# Fitting a minibinder to a helix-turn-helix protein

How does a binder cover a surface where greasy side chains, acidic groups and exposed backbone lie side by side? Burying hydrocarbon is generally favorable, but a polar group that loses its water needs a new partner. That was the problem posed by this site on a helix-turn-helix type 11 domain-containing protein from a marine sediment metagenome.

The target had this sequence: MVTAVGSPVIAVLADLPHILGVGRENAMTGATLAARFGHRSDRAVRLAIRQLIDEGLPVASETTAPAGFFIANTQEEVDTYAKALRARLIEDAKRRRDFLRAAKQVKHPGQLPLI

The starting design was an 87-residue minibinder: GPSPAQRRAQFVARVLNRVQGSLQNTKTIIRIHEKIVKIYREQGNLANAARIARLVEENKRRKEALKPEVPIWEAKDRAAQAAAAGS

Predicted complex (target, then binder):
Amino acid sequence: MVTAVGSPVIAVLADLPHILGVGRENAMTGATLAARFGHRSDRAVRLAIRQLIDEGLPVASETTAPAGFFIANTQEEVDTYAKALRARLIEDAKRRRDFLRAAKQVKHPGQLPLI
Amino acid sequence: GPSPAQRRAQFVARVLNRVQGSLQNTKTIIRIHEKIVKIYREQGNLANAARIARLVEENKRRKEALKPEVPIWEAKDRAAQAAAAGS
Repeated sequence: MVTAVGSPVIAVLADLPHILGVGRENAMTGATLAARFGHRSDRAVRLAIRQLIDEGLPVASETTAPAGFFIANTQEEVDTYAKALRARLIEDAKRRRDFLRAAKQVKHPGQLPLI
Repeated sequence: GPSPAQRRAQFVARVLNRVQGSLQNTKTIIRIHEKIVKIYREQGNLANAARIARLVEENKRRKEALKPEVPIWEAKDRAAQAAAAGS
């Protein structure tokens, strides 16, 4: 919900929809976007983008040049970003599984072996 | 490779999709901006409320400009699909 975000994010959220480029070729990095607002980090930009997506604006991102954020405008662009997000979800699930397997010898504080 | 009629049909379908997406995105931006205007007014930040309210009006004009483009391109898409099916 827009009303759940902090004041610096509201300012970014207000202007980001007309600053973002439409289409993959017009991607802008988080740093470039943050500089437009006089911010030293892209934290507020990232939070605003999450809220834009929540509200139904299809903001995608790419890591290869031209890197950054853009409003997706073709099914190919949508599918590419959705696939990247799914791949991250799968990798996080594998990491969680592997962490829990590695942590199996960690014991409860009150669960000491009697021998 | 695709025929000239198939290439035309692919082009028209891409334009129709872009016009439809632009209209939907414009409606979404209006909704977001209307919420932000309310927040700024509640905070007493009347200068920013007025600035964002002007963006709402600009996007409403864009929405009204895009609305008639949809049926125009829908008709072109039907014609292009029919021509491609006959080739």

Every structure and every effect on binding described here was computed, and none was measured. At each step, a script made one or more changes to the best design so far, which I will call the template, and the variant was compared with it.

## The helical face and its surroundings

We began with I52L, in the binder's second helix. Predicted binding to the target was diminished by it. Isoleucine had rested against target A14, and leucine did the same. Elsewhere, binder H33 stopped leaning on that alanine, while binder N25 and I39 picked up target P58 and I10, respectively.

The two side chains differ only in where they branch, so shape may have mattered, but the contacts gave no clear explanation. The starting design remained the template.

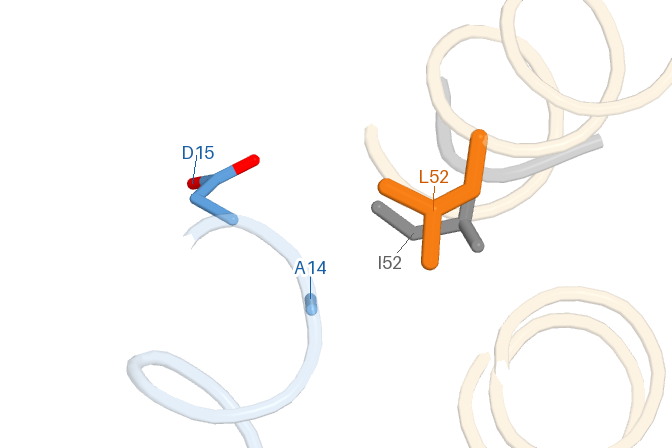
I52L beside target A14 and D15, with the old side chain in gray, the new one in orange and the target's residues in blue. Only one of the repeated predictions is pictured each time, with dashes for its possible hydrogen bonds; the text follows the consensus of the predictions, so the two can differ.

The T28H variant, altered in the first helix, had a modelled grip no tighter or looser than before. Threonine had lain across target E55, G56 and L57, where a helix runs into a loop. Histidine kept only G56. Farther along, binder N17 and R18 met target T74, and N17 formed a hydrogen bond to the backbone of target Q75. Gains and losses may have balanced, and the change was not kept.

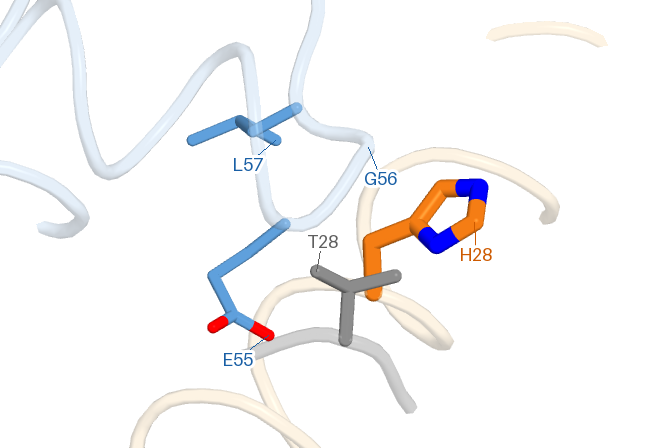
T28H with target E55, G56 and L57.

Following A13S/A53S, computed binding was essentially unaltered. These positions sat in the first and second helices, and neither held a lasting contact with the target as alanine or as serine. The added hydroxyl groups apparently had nothing to engage across the interface, and the template kept its alanines.

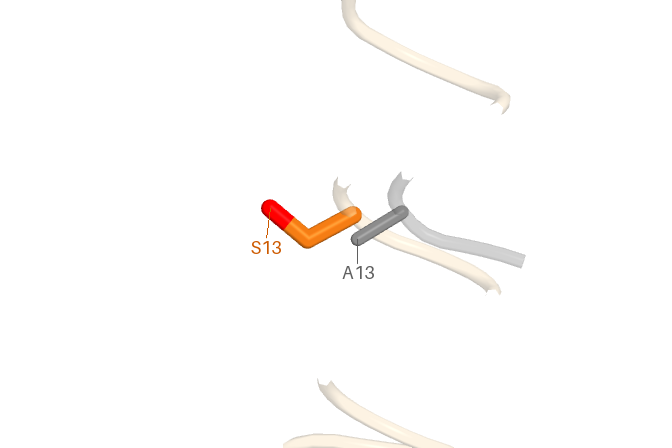
A13S, with no target residue near enough to be drawn.

The next step examined R31K, in the first helix. Predicted binding was largely unaffected. Arginine had donated a hydrogen bond to the backbone of target E55, whereas lysine, with the same charge and a shorter reach, found no regular partner. That bond therefore seemed to contribute little, although arginine stayed in the template.

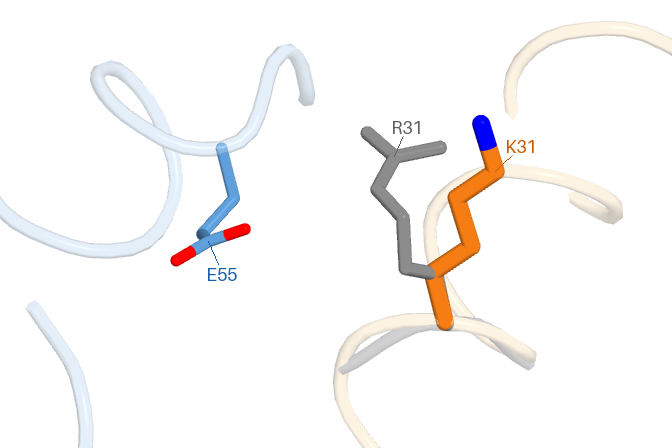
R31K next to target E55.

With T28I/I36W, both in the first helix, the expected grip was about what it had been. Binder I28 retained target G56 and L57 but lost E55. The large indole of binder W36 covered target L13 and A14, as isoleucine had, and extended to I10.

Binder N17 again engaged target T74 and the Q75 backbone, binder S22 hydrogen-bonded to target N73, and binder H33 lost its packing against target A14. The extra hydrophobic bulk brought no net benefit, though one change could have masked the other. Neither was carried forward.

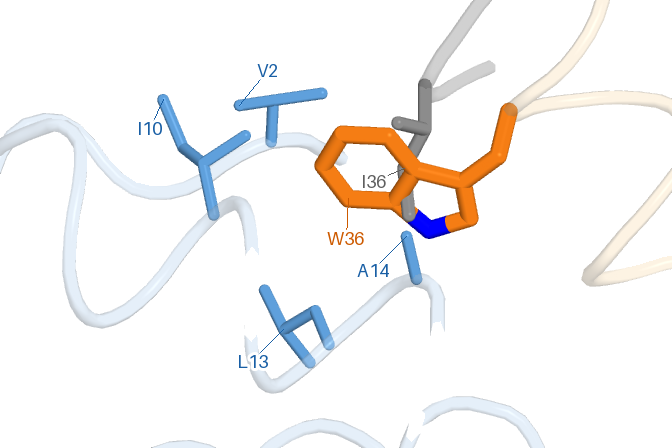
I36W among target V2, I10, L13 and A14.

After Y40M, farther along the first helix, modelled binding was much the same. The tyrosine had sat against target I10, while methionine only grazed I10 and A14. The shifts at binder N17, S22 and H33 seen in the previous step appeared here too. An aromatic ring at position 40 seemed dispensable, but the template was left as it was.

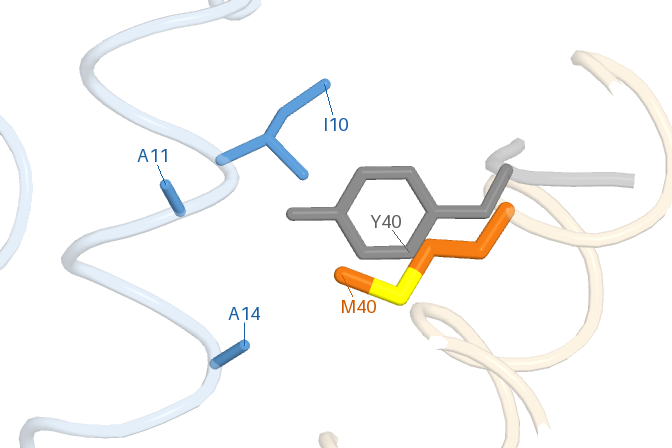
Y40M near target I10, A11 and A14.

## Around the target's prolines

We then examined I29K, in the first helix. Predicted binding was enhanced by it, and this variant became the template. Isoleucine had made nonpolar contact with target P17 and L57. Lysine gave up L57, stayed against P17 and added a hydrogen bond to that proline's backbone. Lysine suits such a spot because its hydrocarbon stem can lie along a ring while its amino group reaches a carbonyl oxygen.

The new template also gained the contacts of binder N17 with target T74 and Q75 and of binder S22 with target N73, and lost the packing of binder H33 against target A14. Those shifts had already occurred without benefit, so the lysine's own interaction was the likelier cause.

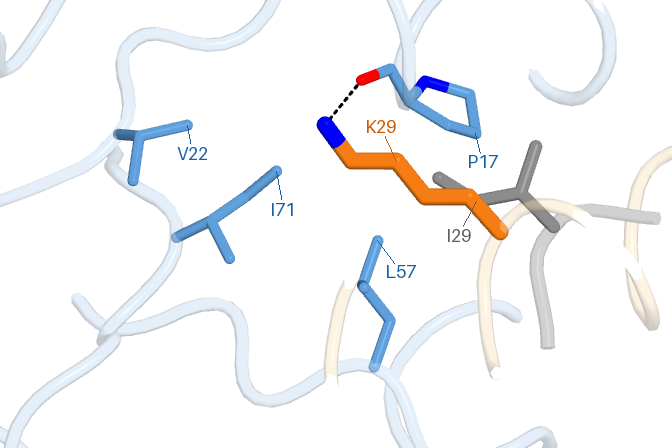
I29K with target P17, V22, L57 and I71.

The K29S variant's computed grip was far looser than the new template's. Serine merely brushed target P17 and L57, and the backbone hydrogen bond was gone. Polarity alone was evidently not enough: serine was probably too short either to cover the proline, as isoleucine and lysine had, or to reach its carbonyl. Lysine stayed.

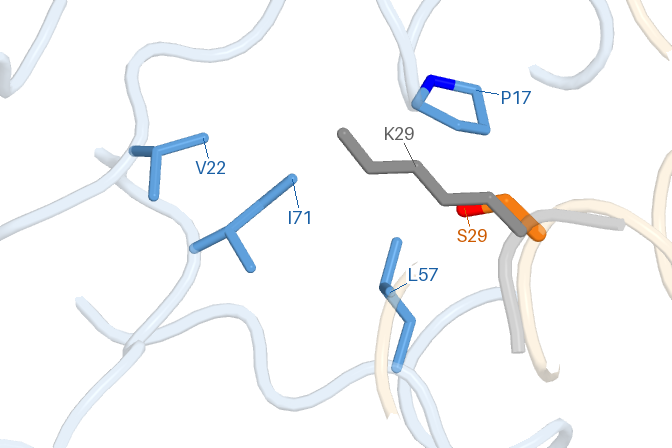
K29S with target P17, V22, L57 and I71.

Following N25M, one helical turn away, predicted binding was sharply reduced. In the template, the asparagine nestled against target P58 and I71 and hydrogen-bonded to the backbone of A72. Methionine touched target V22 and I71 but had no donor to offer the backbone.

Binder N17 and S22 also lost their hold on target N73, T74 and Q75, while binder K35 gained packing against target E55. I would infer that the small amide helped position this whole stretch of helix along the target's loop. The change was discarded.

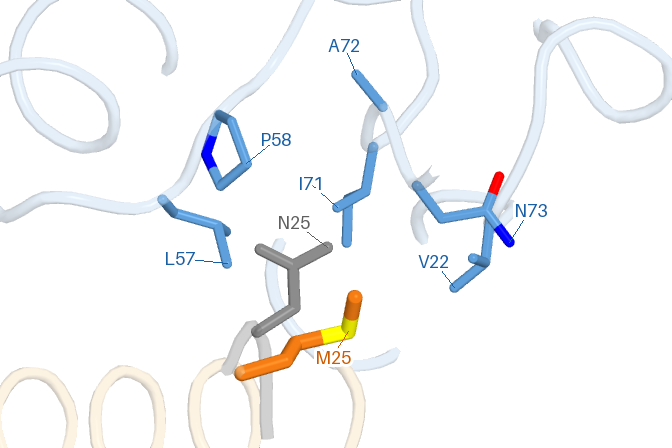
N25M among target V22, L57, P58, I71, A72 and N73.

## Along the target's helices

The next change examined was E58V, in the second helix. Modelled binding was essentially unaffected. Glutamate had only skimmed target H18, and valine made no persistent contact. Binder Y40 also slipped off target I10, at no evident cost. Position 58 appeared peripheral, and the template kept its glutamate.

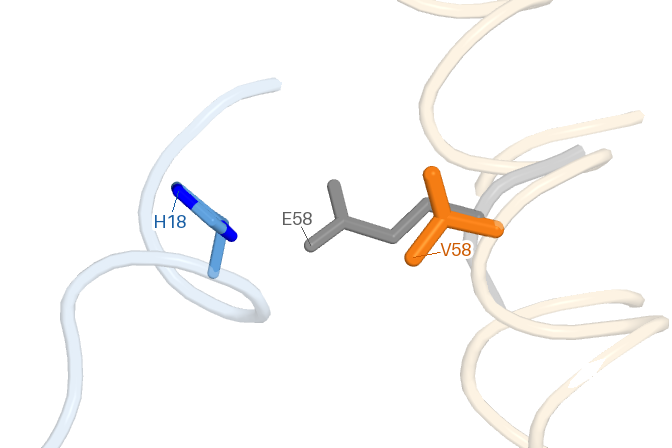
E58V near target H18.

The I36Y/L55Y variant, with a change in each of the first two helices, had a tighter predicted grip than before and became the template. Binder Y36 preserved isoleucine's contacts with target L13 and A14 and added hydrogen bonds to target Q51 and E55. Binder Y55 preserved leucine's contact with target H18, and also lay against target D15 and hydrogen-bonded to it.

The chemistry was similar at both positions: a ring maintained the packing while a hydroxyl reached a polar neighbor. That might explain why tryptophan at position 36, which added only packing, had brought no gain in its own pair. Because the tyrosines arrived together, however, neither could be given the credit alone.

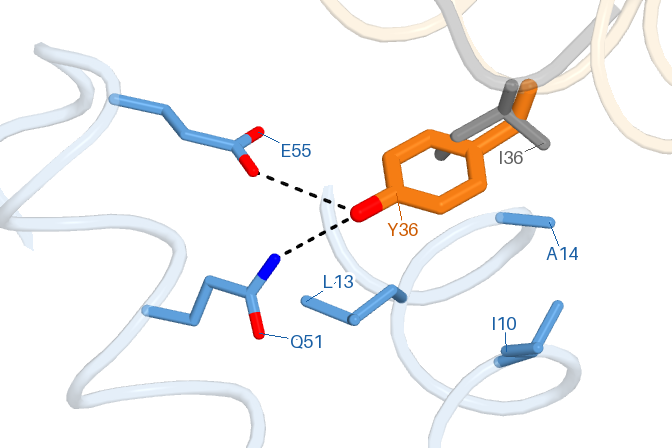
I36Y with target I10, L13, A14, Q51 and E55.

Following H33E/I52E, computed binding was greatly reduced. Binder H33, in the first helix, had hydrogen-bonded to the backbone of target A14 and rested against P17 and H18, while binder I52 had covered that same alanine. Neither glutamate kept these contacts. Instead, binder E52 formed a salt bridge with target R36, which binder E33 lightly touched, and binder Y55 lost its hydrogen bond to target D15.

The new partner suggested that the binder had shifted on the target. Carboxylates were plausibly unwelcome beside an alanine methyl group and an aspartate, though their separate effects were unknown. The template was retained.

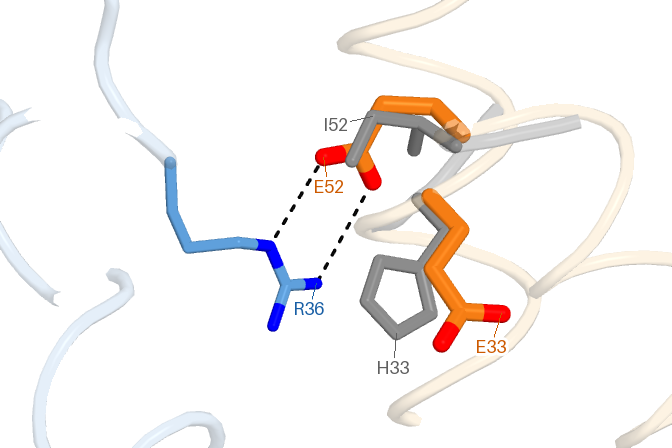
H33E/I52E with target R36, the old binder laid onto the new pose.

We next examined H33R on its own. Predicted binding was severely diminished by it. Arginine still lay against target P17 and H18, but the hydrogen bond to the A14 backbone disappeared, and binder Y55 lost both its bond and its packing with target D15.

A positive charge might have looked attractive near an aspartate. The site seemed instead to need histidine's compact shape, which placed a donor at the backbone without disturbing the tyrosine. Histidine stayed.

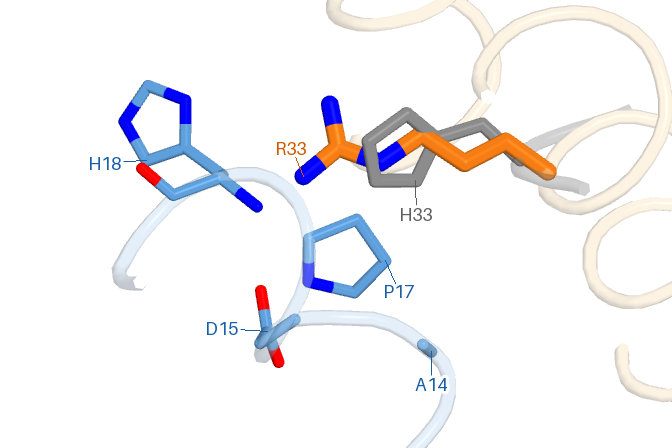
H33R beside target A14, D15, P17 and H18.

## The edge at target N73, T74 and Q75

The N17H variant, changed earlier in the first helix, had a looser modelled grip than the template. Asparagine had rested on target T74 and hydrogen-bonded to the backbone of Q75. Histidine did neither and made only glancing contact with target N73. Its ring can donate a hydrogen bond, but perhaps could not match the amide's geometry here. The change was dropped.

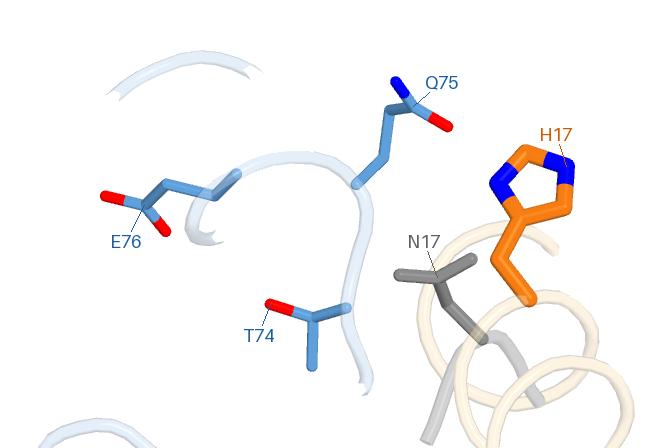
N17H near target T74, Q75 and E76.

After N17T/N25E, expected binding fell steeply. Binder T17 lost target T74 and Q75 and found no replacement. Binder E25 exchanged target P58, I71 and the A72 backbone bond for contact with V22. The bond from binder S22 to target N73 went too, as did the contact of binder T28 with target G56.

A charged glutamate, like methionine, cannot donate to a backbone carbonyl, which fitted the earlier result at position 25. Still, the loss could not be divided between the changes, and both asparagines stayed.

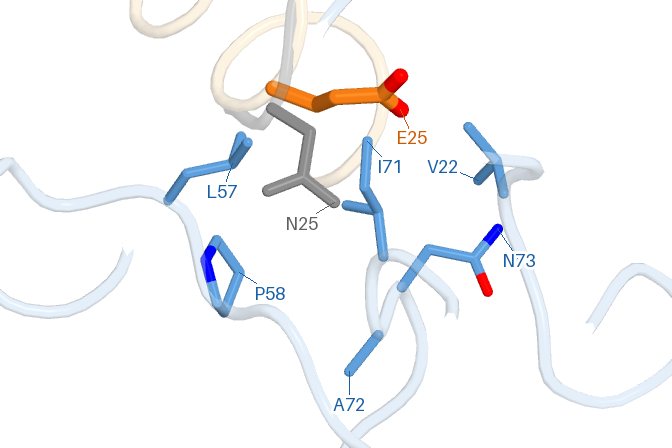
N25E among target V22, L57, P58, I71, A72 and N73.

Then N17A was examined. Computed binding was diminished by it. Alanine still touched target T74 but could not bond to the Q75 backbone. Elsewhere, binder T28 left target G56, and binder K35 settled against target E55. Taken with the histidine result, this suggested that the hydrogen bond was what made asparagine useful here. The template was unchanged.

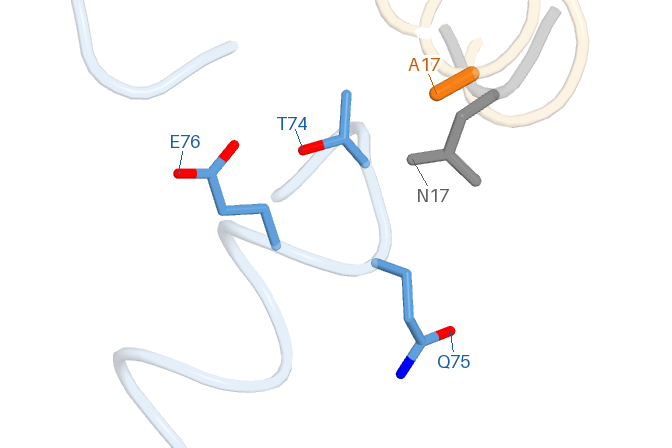
N17A near target T74, Q75 and E76.

## The middle of the interface and its flanks

The I32V/Y36V variant, with both changes in the first helix, had a far looser predicted grip. Binder V32 kept isoleucine's contacts with target L52 and E55 and added M1. Binder V36 held only target A14, losing L13 and the hydrogen bonds to Q51 and E55.

New contacts from binder N25, K35 and I39 to target L57, M1 and I10, respectively, did not compensate. The visible losses centered on position 36, but neither change was tested alone, and valine is also a relatively poor helix former. Neither was kept.

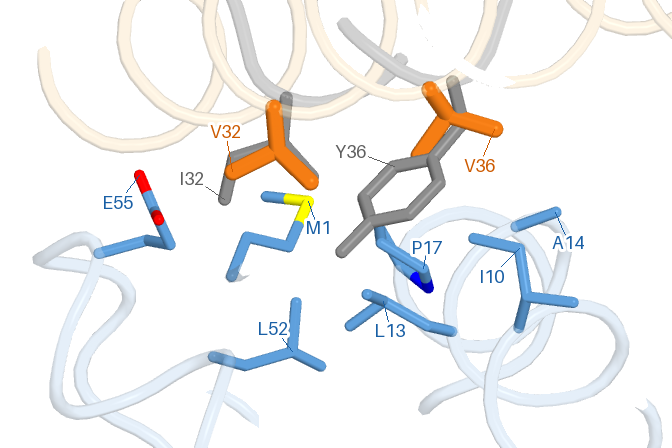
I32V/Y36V with target M1, I10, L13, A14, P17, L52 and E55.

Following S22N, in the first helix, modelled binding was about the same. Asparagine preserved serine's hydrogen bond to target N73 and added some packing against it, while binder T28 lost target G56. Either small polar side chain seemed adequate, and serine remained.

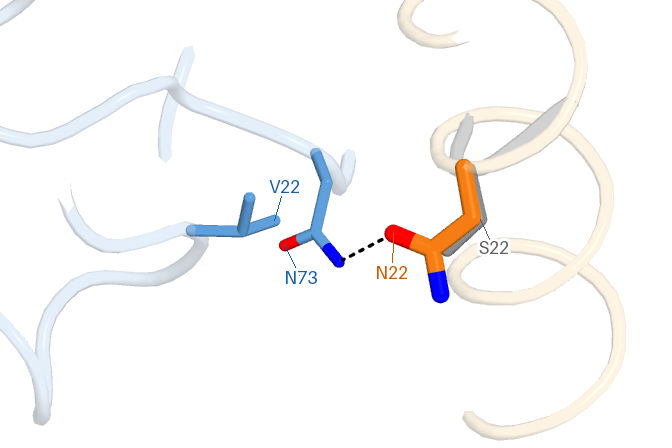
S22N beside target V22 and N73.

We also examined K29I/Y55L, which restored the starting residues at both positions. Predicted binding was diminished by the pair. Binder I29 lay against target P17 and L57 without lysine's backbone hydrogen bond, and binder L55 kept target H18 but lost D15. The result supported the value of combining packing with a polar tip, although it did not separate the two positions. The template stood.

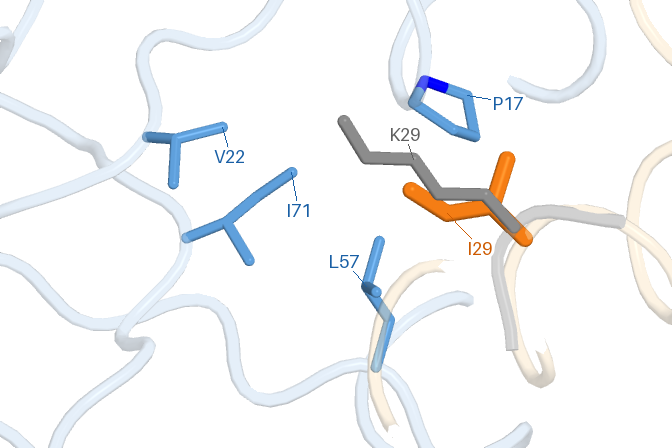
K29I with target P17, V22, L57 and I71.

## The whole interface

The best design carried I29K/I36Y/L55Y. It was predicted to bind better than the starting design, and its interface was modelled with confidence.

Its sequence was: GPSPAQRRAQFVARVLNRVQGSLQNTKTKIRIHEKYVKIYREQGNLANAARIARYVEENKRRKEALKPEVPIWEAKDRAAQAAAAGS

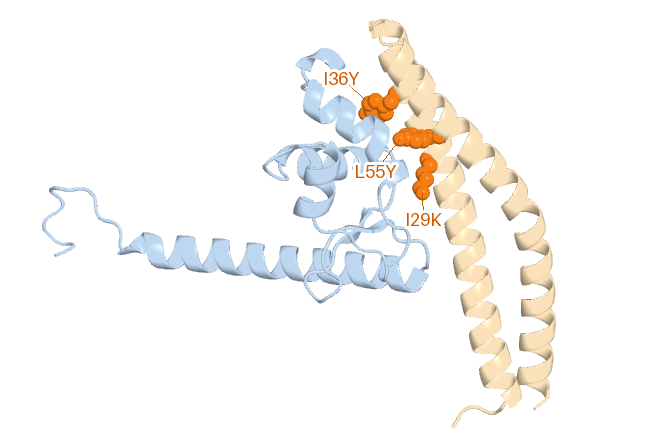
The final complex, with the target in pale blue, the binder in pale orange and the side chains that differ from the start as orange spheres.

So what did this target want from a binder? The predictions favored side chains that covered its surface while also supplying a hydrogen bond, often to exposed backbone. On the binder's first helix, that meant asparagine at 17 for target Q75, asparagine at 25 for target A72, lysine at 29 for target P17 and histidine at 33 for target A14. They also favored tyrosines at binder positions 36 and 55, introduced as a pair, the former reaching target Q51 and E55 and the latter target D15. Isoleucines at binder positions 32 and 52 supplied nonpolar packing, with isoleucine preferred to leucine at 52.

Binder positions 13, 22, 28, 31, 40, 53 and 58 tolerated the changes tried. The predictions argued against a short serine at 29, arginine at 33, paired glutamates at 33 and 52, paired valines at 32 and 36, and replacements that gave up the backbone hydrogen bonds at 17 or 25. Above all, they favored a donor held at the right distance by a side chain that also fitted the surface beneath it.